Biochemist: A loop proline sits at one edge of this site on chorismate mutase, with acidic residues and an arginine-rich helix nearby.

The target is: MKLEEWRNEIDSIDAEITRLVNHRAMIARQIGVLKAKAGLPTVDAEREEAVMKNVCSQNTGALKDEAVVRIFRRIIHESRQMQIESNRQMFKNGAEVGR

The starting minibinder is: SKELLEKFKKKLEKDVEYVIKDYKEEAEEEEAEGEELEELKEEALDLVYDLNDKYVAKYKKMDPEKSDKFKAFAESMLKKAEEILQ

The two are predicted to dock like this:
């Protein structure tokens, strides 16, 4: 298989990863809205540990578990930043989530 | 109850420790300094304040009699976090 054919395959995979990461971020935002309505904190260490355990359990082994964890930490961090930015944009009348 | 108080203390402590750990890992990974580091500190402190506010409010609804005792614990966790994050 030529180098160009491998690069085309990577490009296709990258498109799907991009779509899935954005979809995940949109769902995380909806979860954040529900948490705010329920008076739940933004951070939940037990849930984040469960996410990491689950992604490691799905790991087929091309990457080490530690690398998969680092990737998902970045995804979660960026999703949280998107939530913070969105909340600041909306209102100034003291919404708990928008602090 | 006594069991509820210890459960809330453990949960808050774990969540606060997670925020601090995440801040340290992010600051180290990005080699953050100056203004960038201050932004990371402020974000971490905001998350700790959110944790405290939410857990204190939830505990007060579930066990009003021991609410002051849990609030005192939450304030001690906040002070520890502020010292670490300065």
């Amino acid at each position: 298989m030529k180098l160009e054919e491998w690069r085309n395959e990577i490009d296709s995979i990258d498109a799907e990863i991009t779509r899935l990461v954005n979809h995940r971020a949109m769902i995380a935002r909806q979860i954040g809205v529900l948490k705010a309505k329920a008076g739940l904190p933004t951070v939940d260490a037990e849930r984040e540990e469960a996410v990491m355990k689950n992604v490691c359990s799905q790991n087929t082994g091309a990457l080490k578990d530690e690398a998969v964890v680092r990737i998902f930490r970045r995804i979660i961090h960026e999703s949280r930043q998107m939530q913070i930015e969105s909340n600041r944009q909306m209102f100034k009348n003291g919404a708990e989530v928008g602090r | 109850s006594k069991e509820l108080l210890e459960k809330f203390k453990k949960k808050l402590e774990k969540d606060v420790e997670y925020v601090i750990k995440d801040y340290k890992e992010e600051a180290e990974e990005e080699e953050a300094e100056g203004e960038e580091l201050e932004e990371l500190k402020e974000e971490a402190l905001d998350l700790v304040y959110d944790l405290n506010d939410k857990y204190v409010a939830k505990y007060k609804k579930m066990d009003p009699e021991k609410s002051d005792k849990f609030k005192a614990f939450a304030e001690s966790m906040l002070k520890k976090a502020e010292e670490i994050l300065q």

Structural biologist: Every structure and binding outcome here is computed, and none is measured.

Biochemist: Binder E43 hydrogen-bonds to target Q81, L51 rests on target P41, K58 grazes target L40, and Y49 has no lasting contact. Is the E43→H + Y49→I + L51→I + K58→H variant predicted to retain less affinity than the start?

Structural biologist: Yes, far less. No reliable pose emerges, so the contacts cannot tell us why.

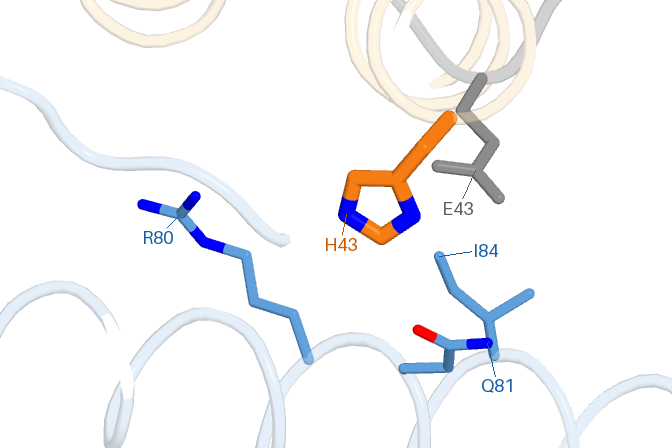
E43→H near target R80, Q81 and I84, with the old side chain gray, the new one orange and target residues blue. Here and below, any dashes link polar atoms that lie close in one sampled model; the text goes by what most predictions agree on, which may be fewer bonds.

Biochemist: Binder Y18 lies against target V43, A45 and E48, V19 touches target V43, E26 pairs with target R74, and E43 bonds to target Q81. Is Y18→P + V19→I + E26→R + E43→P a better binder?

Structural biologist: No, it is predicted to be far poorer, with no dependable pose. Prolines may disrupt both helices, and arginine could repel target R74.

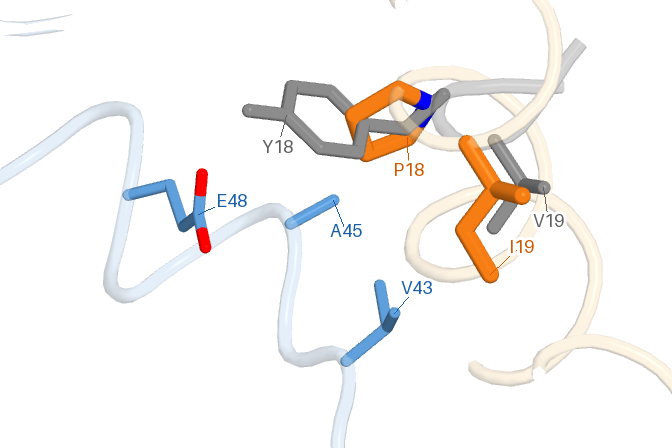
Y18→P + V19→I laid onto the earlier pose, near target V43, A45 and E48.

Biochemist: Binder D15 and Y18 contact target A45, L47 covers target T42 and V43, and K54 lines target G39, L40 and P41. True or false: D15→I + Y18→T + L47→D + K54→T strengthens binding.

Structural biologist: False; predicted binding gets far weaker, and the placement is uncertain. Shorter or charged side chains may cover the target loop poorly.

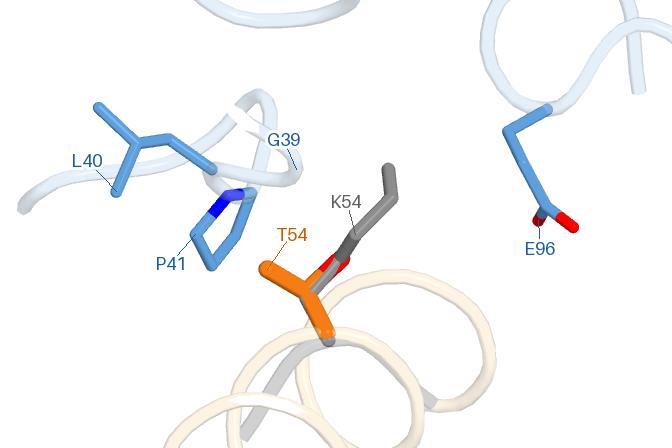
K54→T laid onto the earlier pose, near target G39, L40, P41 and E96.

Biochemist: Binder K14, in the first helix, touches target A45 and E46 and forms a salt bridge with E49. Does K14→H hurt binding?

Structural biologist: No, it is predicted to help, and becomes the running best. Histidine touches target A45 and hydrogen-bonds to E49, which binder Y18 now also contacts. The compact ring may let its neighbor settle better.

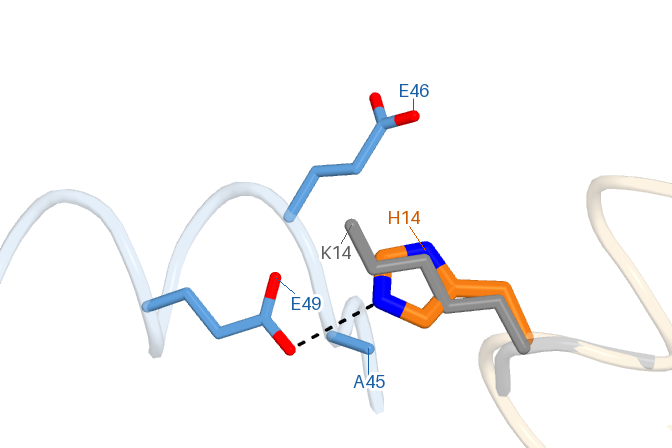
K14→H beside target A45, E46 and E49.

Biochemist: Binder D15 bonds to target A45's backbone, D22 pairs with target R73 and R80, E25 also pairs with R73, and K58 grazes target L40. Tell me whether D15→E + D22→E + E25→D + K58→E leaves binding better or worse.

Structural biologist: Far worse, by prediction. Binder E15 presses against target D44, while binder E22 loses target R73 and approaches E48. The longer acids probably add repulsion.

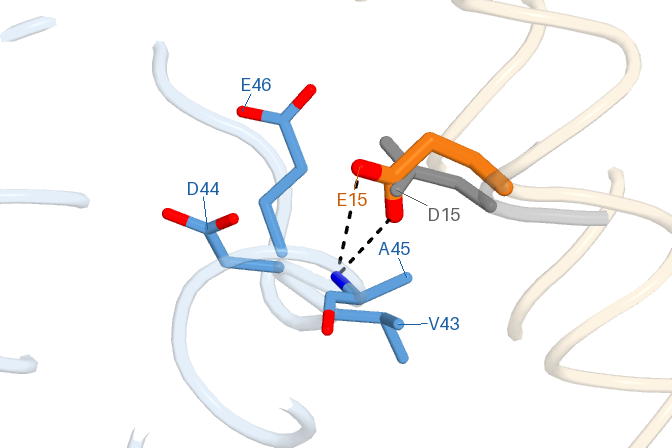
D15→E beside target V43, D44, A45 and E46.

Biochemist: Binder D15 also sits near target D44, E26 and E30 pair with target R74, and K58 skims target L40. Would D15→N + E26→D + E30→L + K58→R help or hurt?

Structural biologist: Help, in the prediction, so this is the new running best. Binder N15 keeps the backbone bond to target A45, D26 pairs with target R73 and R74, and L30 and R58 make only glancing contact. Removing a negative charge beside target D44 plausibly helps, though no substitution is isolated.

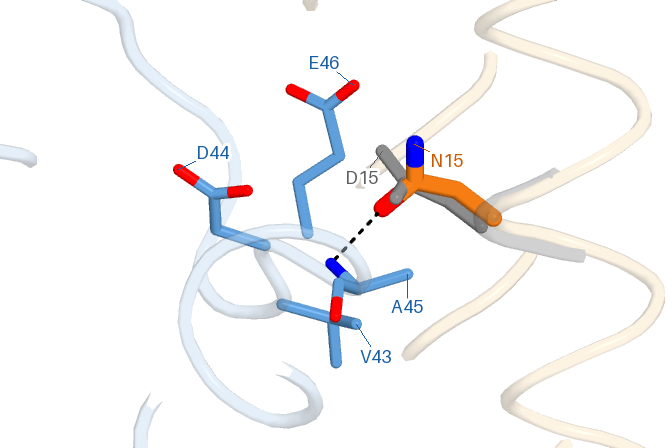
D15→N beside target V43, D44, A45 and E46.

Biochemist: Binder N15 bonds to target A45, E25 and D26 pair with target R73, and D50 hydrogen-bonds to target T42. Does N15→Q + E25→I + D26→V + D50→N retain less affinity than the running best?

Structural biologist: Yes, far less is predicted. Binder Q15 and N50 keep those bonds, but I25 and V26 replace salt bridges with packing, and H14 lets go of target E49. Lost charge pairing may contribute.

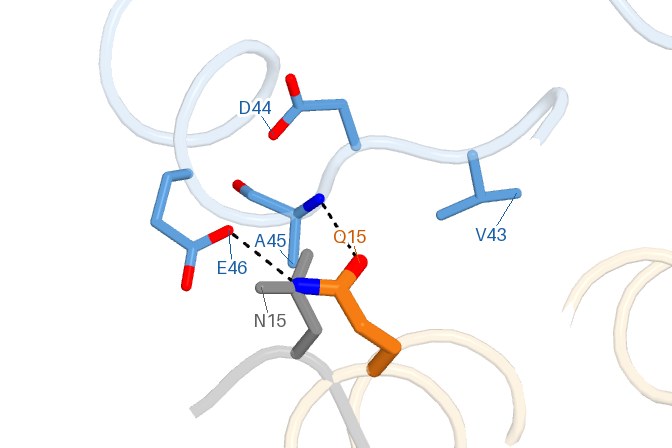
N15→Q beside target V43, D44, A45 and E46.

Biochemist: Binder Y18 hydrogen-bonds to target E48, D22 pairs with target R73 and R80, and L47 and D50 meet target T42. Is Y18→M + D22→N + L47→I + D50→K a better binder?

Structural biologist: No, it is modelled as far poorer, without a trustworthy pose. Losing the tyrosine and both acids may strip anchors from both helices.

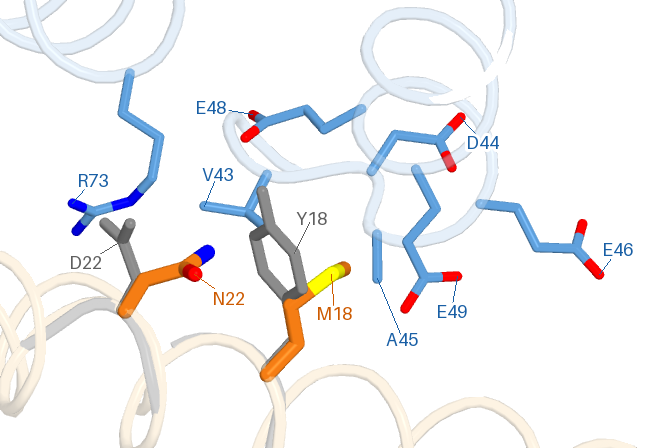
Y18→M + D22→N laid onto the earlier pose, near target V43, A45, E48, E49 and R73.

Biochemist: Binder N15 and D50 bond to target A45 and T42 respectively, E29 pairs with target R73 and R74, and R58 brushes target L40. True or false: N15→S + E29→R + D50→I + R58→E strengthens binding.

Structural biologist: False; computed binding is much weaker, and no clear pose appears. Plausibly, arginine repels the target's arginines, while isoleucine's side chain cannot hydrogen-bond.

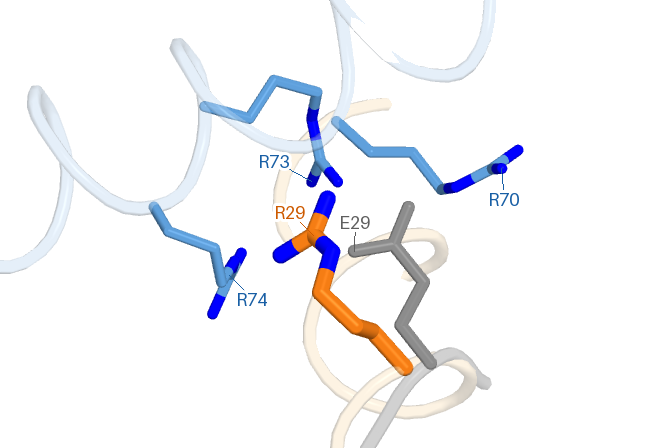
E29→R laid onto the earlier pose, near target R70, R73 and R74.

Biochemist: Binder E25 pairs with target R73 and E43 bonds to target Q81, while binder D46 and K66 have no steady partners. Does E25→L + E43→T + D46→E + K66→L hurt binding?

Structural biologist: No, it helps predicted binding and is carried forward. Binder L25 still lies against target R73, T43 only grazes the target, and L66, in a loop, stays clear. Binder E46 gains a salt bridge to target R88, so its extra reach may matter, though the credit cannot be divided.

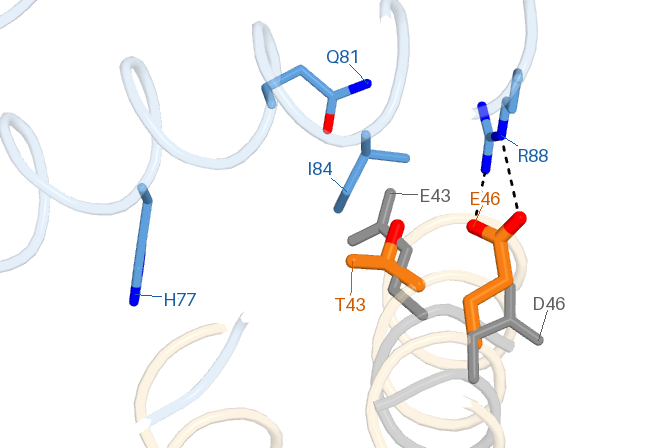
E43→T + D46→E near target H77, Q81, I84 and R88.

Biochemist: Binder D50, in the second helix, bonds to the backbone and side chain of target T42. Tell me whether D50→I alone leaves binding better or worse.

Structural biologist: Far worse, as modelled. Isoleucine touches target P41, but that apparently cannot repay the lost hydrogen bonds.

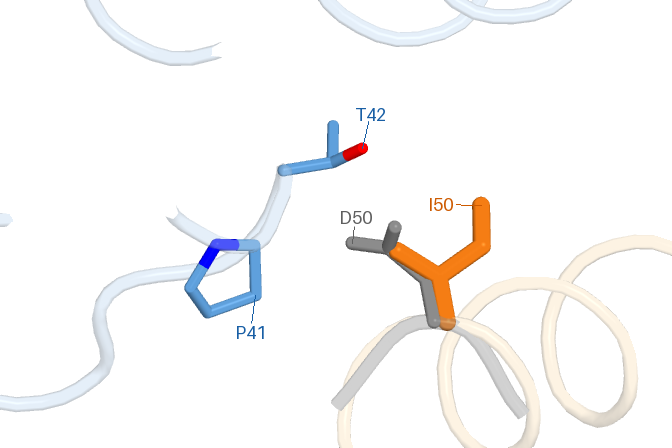
D50→I beside target P41 and T42.

Biochemist: Binder Y18 covers target V43, A45, E48 and E49; binder E46 pairs with target R88; and binder L51 and K54 touch target P41. Would Y18→L + E46→Q + L51→V + K54→F help or hurt?

Structural biologist: Hurt, and heavily, in the prediction. The pose is unresolved, so lost aromatic packing and charge pairing are only suspects.

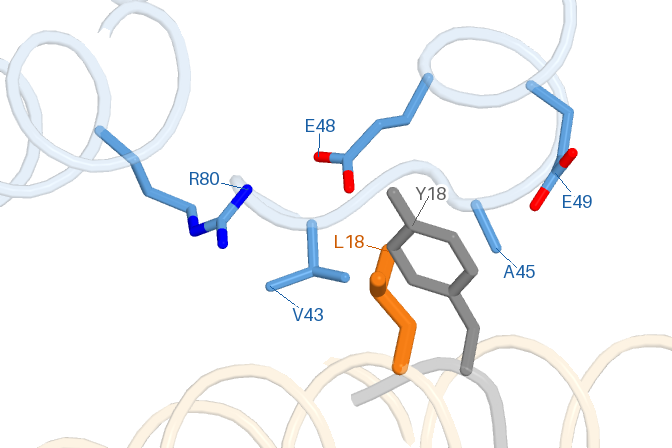
Y18→L near target V43, A45, E48, E49 and R80.

Biochemist: Binder K7, in the first helix, has no lasting target contact. Does K7→E retain less affinity?

Structural biologist: No, predicted affinity is about the same, and the running best stays. Glutamate finds no partner either. Binder K11 loses a salt bridge to target E46, suggesting that pairing is dispensable.

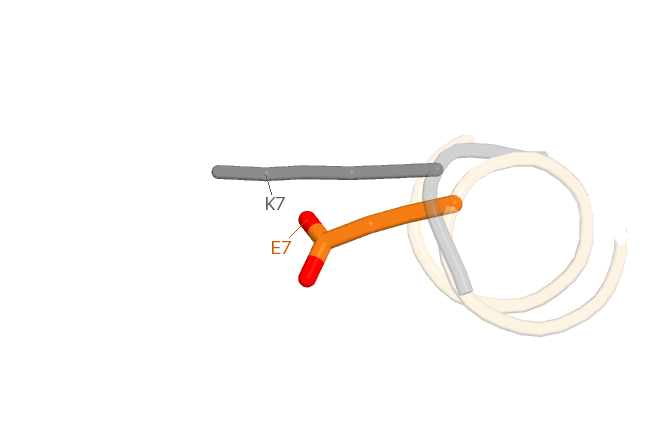
K7→E, with no target residue close enough to draw.

Biochemist: Binder D26 and E29 pair with target R73 and R74, while binder E42 skims target R88 and R58 skims target L40. Is D26→A + E29→K + E42→R + R58→K a better binder?

Structural biologist: No, it is expected to be far poorer, and lacks a convincing pose. Removing acids and adding positive charge probably suits the target's arginine-rich helix badly.

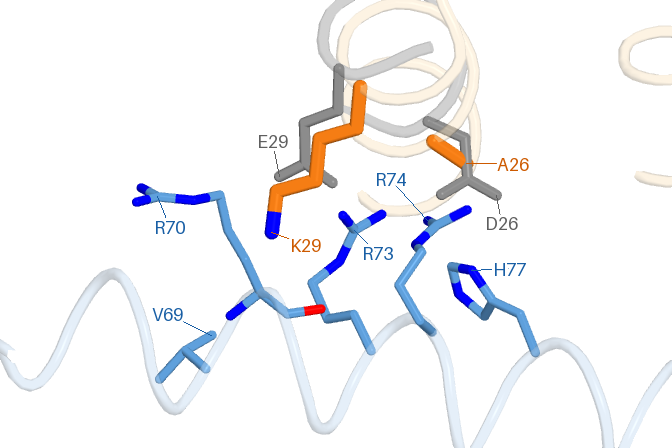
D26→A + E29→K laid onto the earlier pose, near target R70, R73, R74 and H77.

Biochemist: Binder N15 hydrogen-bonds to target A45's backbone. True or false: N15→T strengthens binding.

Structural biologist: False; predicted binding gets far weaker. Threonine touches A45 without that bond, and binder D22 loses a bond to target H77. Being neutral seems insufficient here without asparagine's geometry.

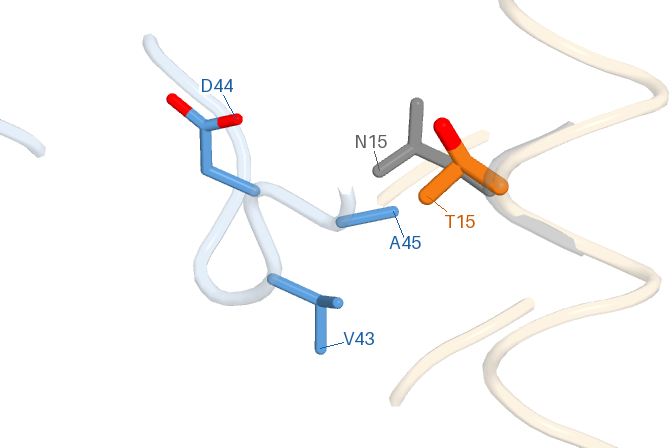
N15→T beside target V43, D44 and A45.

Biochemist: Binder N52, in the second helix, has no steady target partner. Does N52→A hurt binding?

Structural biologist: No, predicted binding is essentially unchanged, presumably because alanine also stays off the interface. It is not kept.

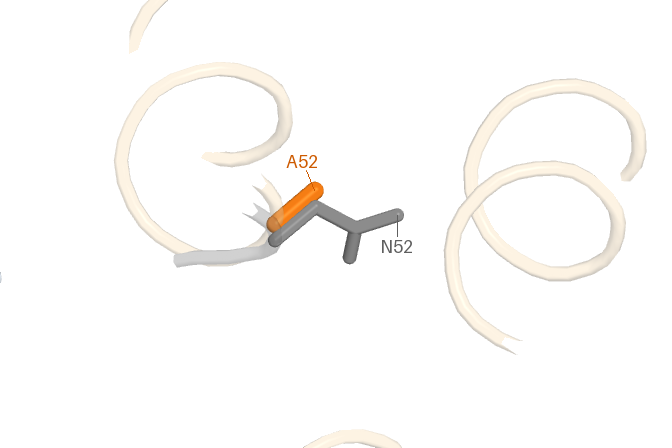
N52→A, with no target residue close enough to draw.

Biochemist: Binder V19 touches target V43, D26 engages target R73, R74 and H77, K54 lines target G39 through P41, and R58 brushes target L40. Tell me whether V19→L + D26→T + K54→R + R58→D leaves binding better or worse.

Structural biologist: Far worse, by prediction. Binder L19 and R54 keep their packing, and D58 has no partner. Binder T26 merely hydrogen-bonds to target R74, and D22 loses hydrogen bonds too, so a looser hold on the basic helix is a likely cause.

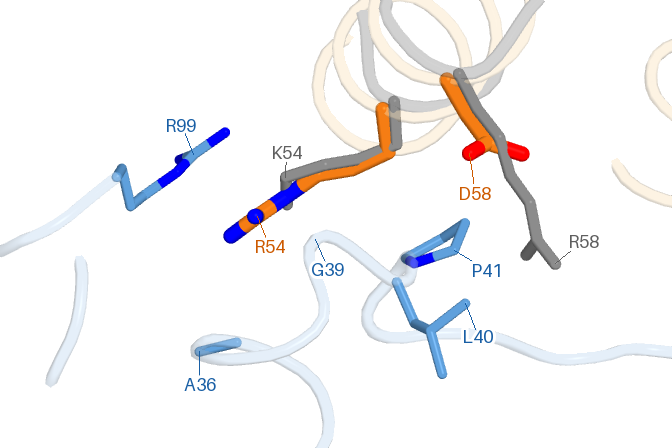
K54→R + R58→D near target A36, G39, L40, P41 and R99.

Biochemist: Binder V16, in the first helix, makes no persistent target contact. Would V16→I help or hurt?

Structural biologist: Neither, really, in the prediction. Isoleucine makes none either, which probably explains it, and the running best stands.

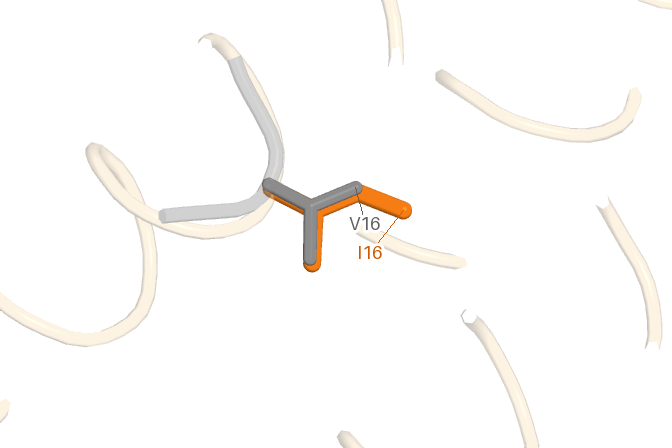
V16→I, with no target residue close enough to draw.

Biochemist: Which design is best overall?

Structural biologist: The one carrying K14→H + D15→N + E25→L + E26→D + E30→L + E43→T + D46→E + K58→R + K66→L, predicted to bind far better than the start, with a confidently modelled interface.

Its sequence is: SKELLEKFKKKLEHNVEYVIKDYKLDAEELEAEGEELEELKETALELVYDLNDKYVARYKKMDPELSDKFKAFAESMLKKAEEILQ

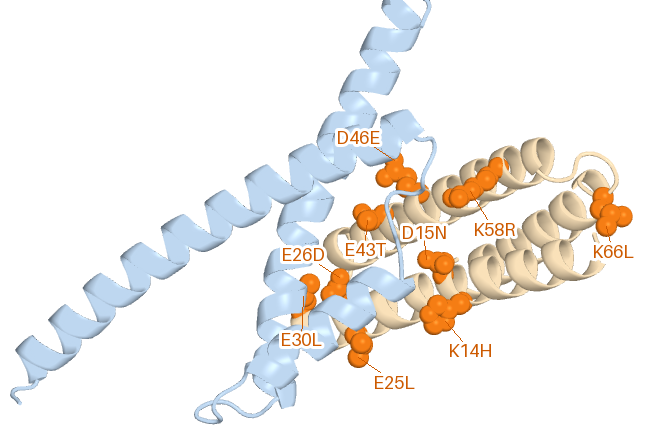
The final complex, with the target pale blue, the binder pale orange and side chains that differ from the start as orange spheres.

Biochemist: So what does this target want from a binder?

Structural biologist: From single substitutions, the predictions favor histidine at binder position 14 beside target E49, asparagine at 15 for target A45's backbone, and aspartate at 50 for target T42.

Less directly, from grouped substitutions and contacts, they favor acids at binder positions 22, 26, 29 and 46 facing the target's arginines. They also favor tyrosine at 18 across target V43, A45, E48 and E49, with binder V19, L47, L51, K54 and Y55 supplying nonpolar surface around target P41 through V43.

They disfavor prolines within the helices, positive charge facing the arginines, longer acids beside target D44 and E48, and trading hydrogen bonds to the target's backbone for packing alone.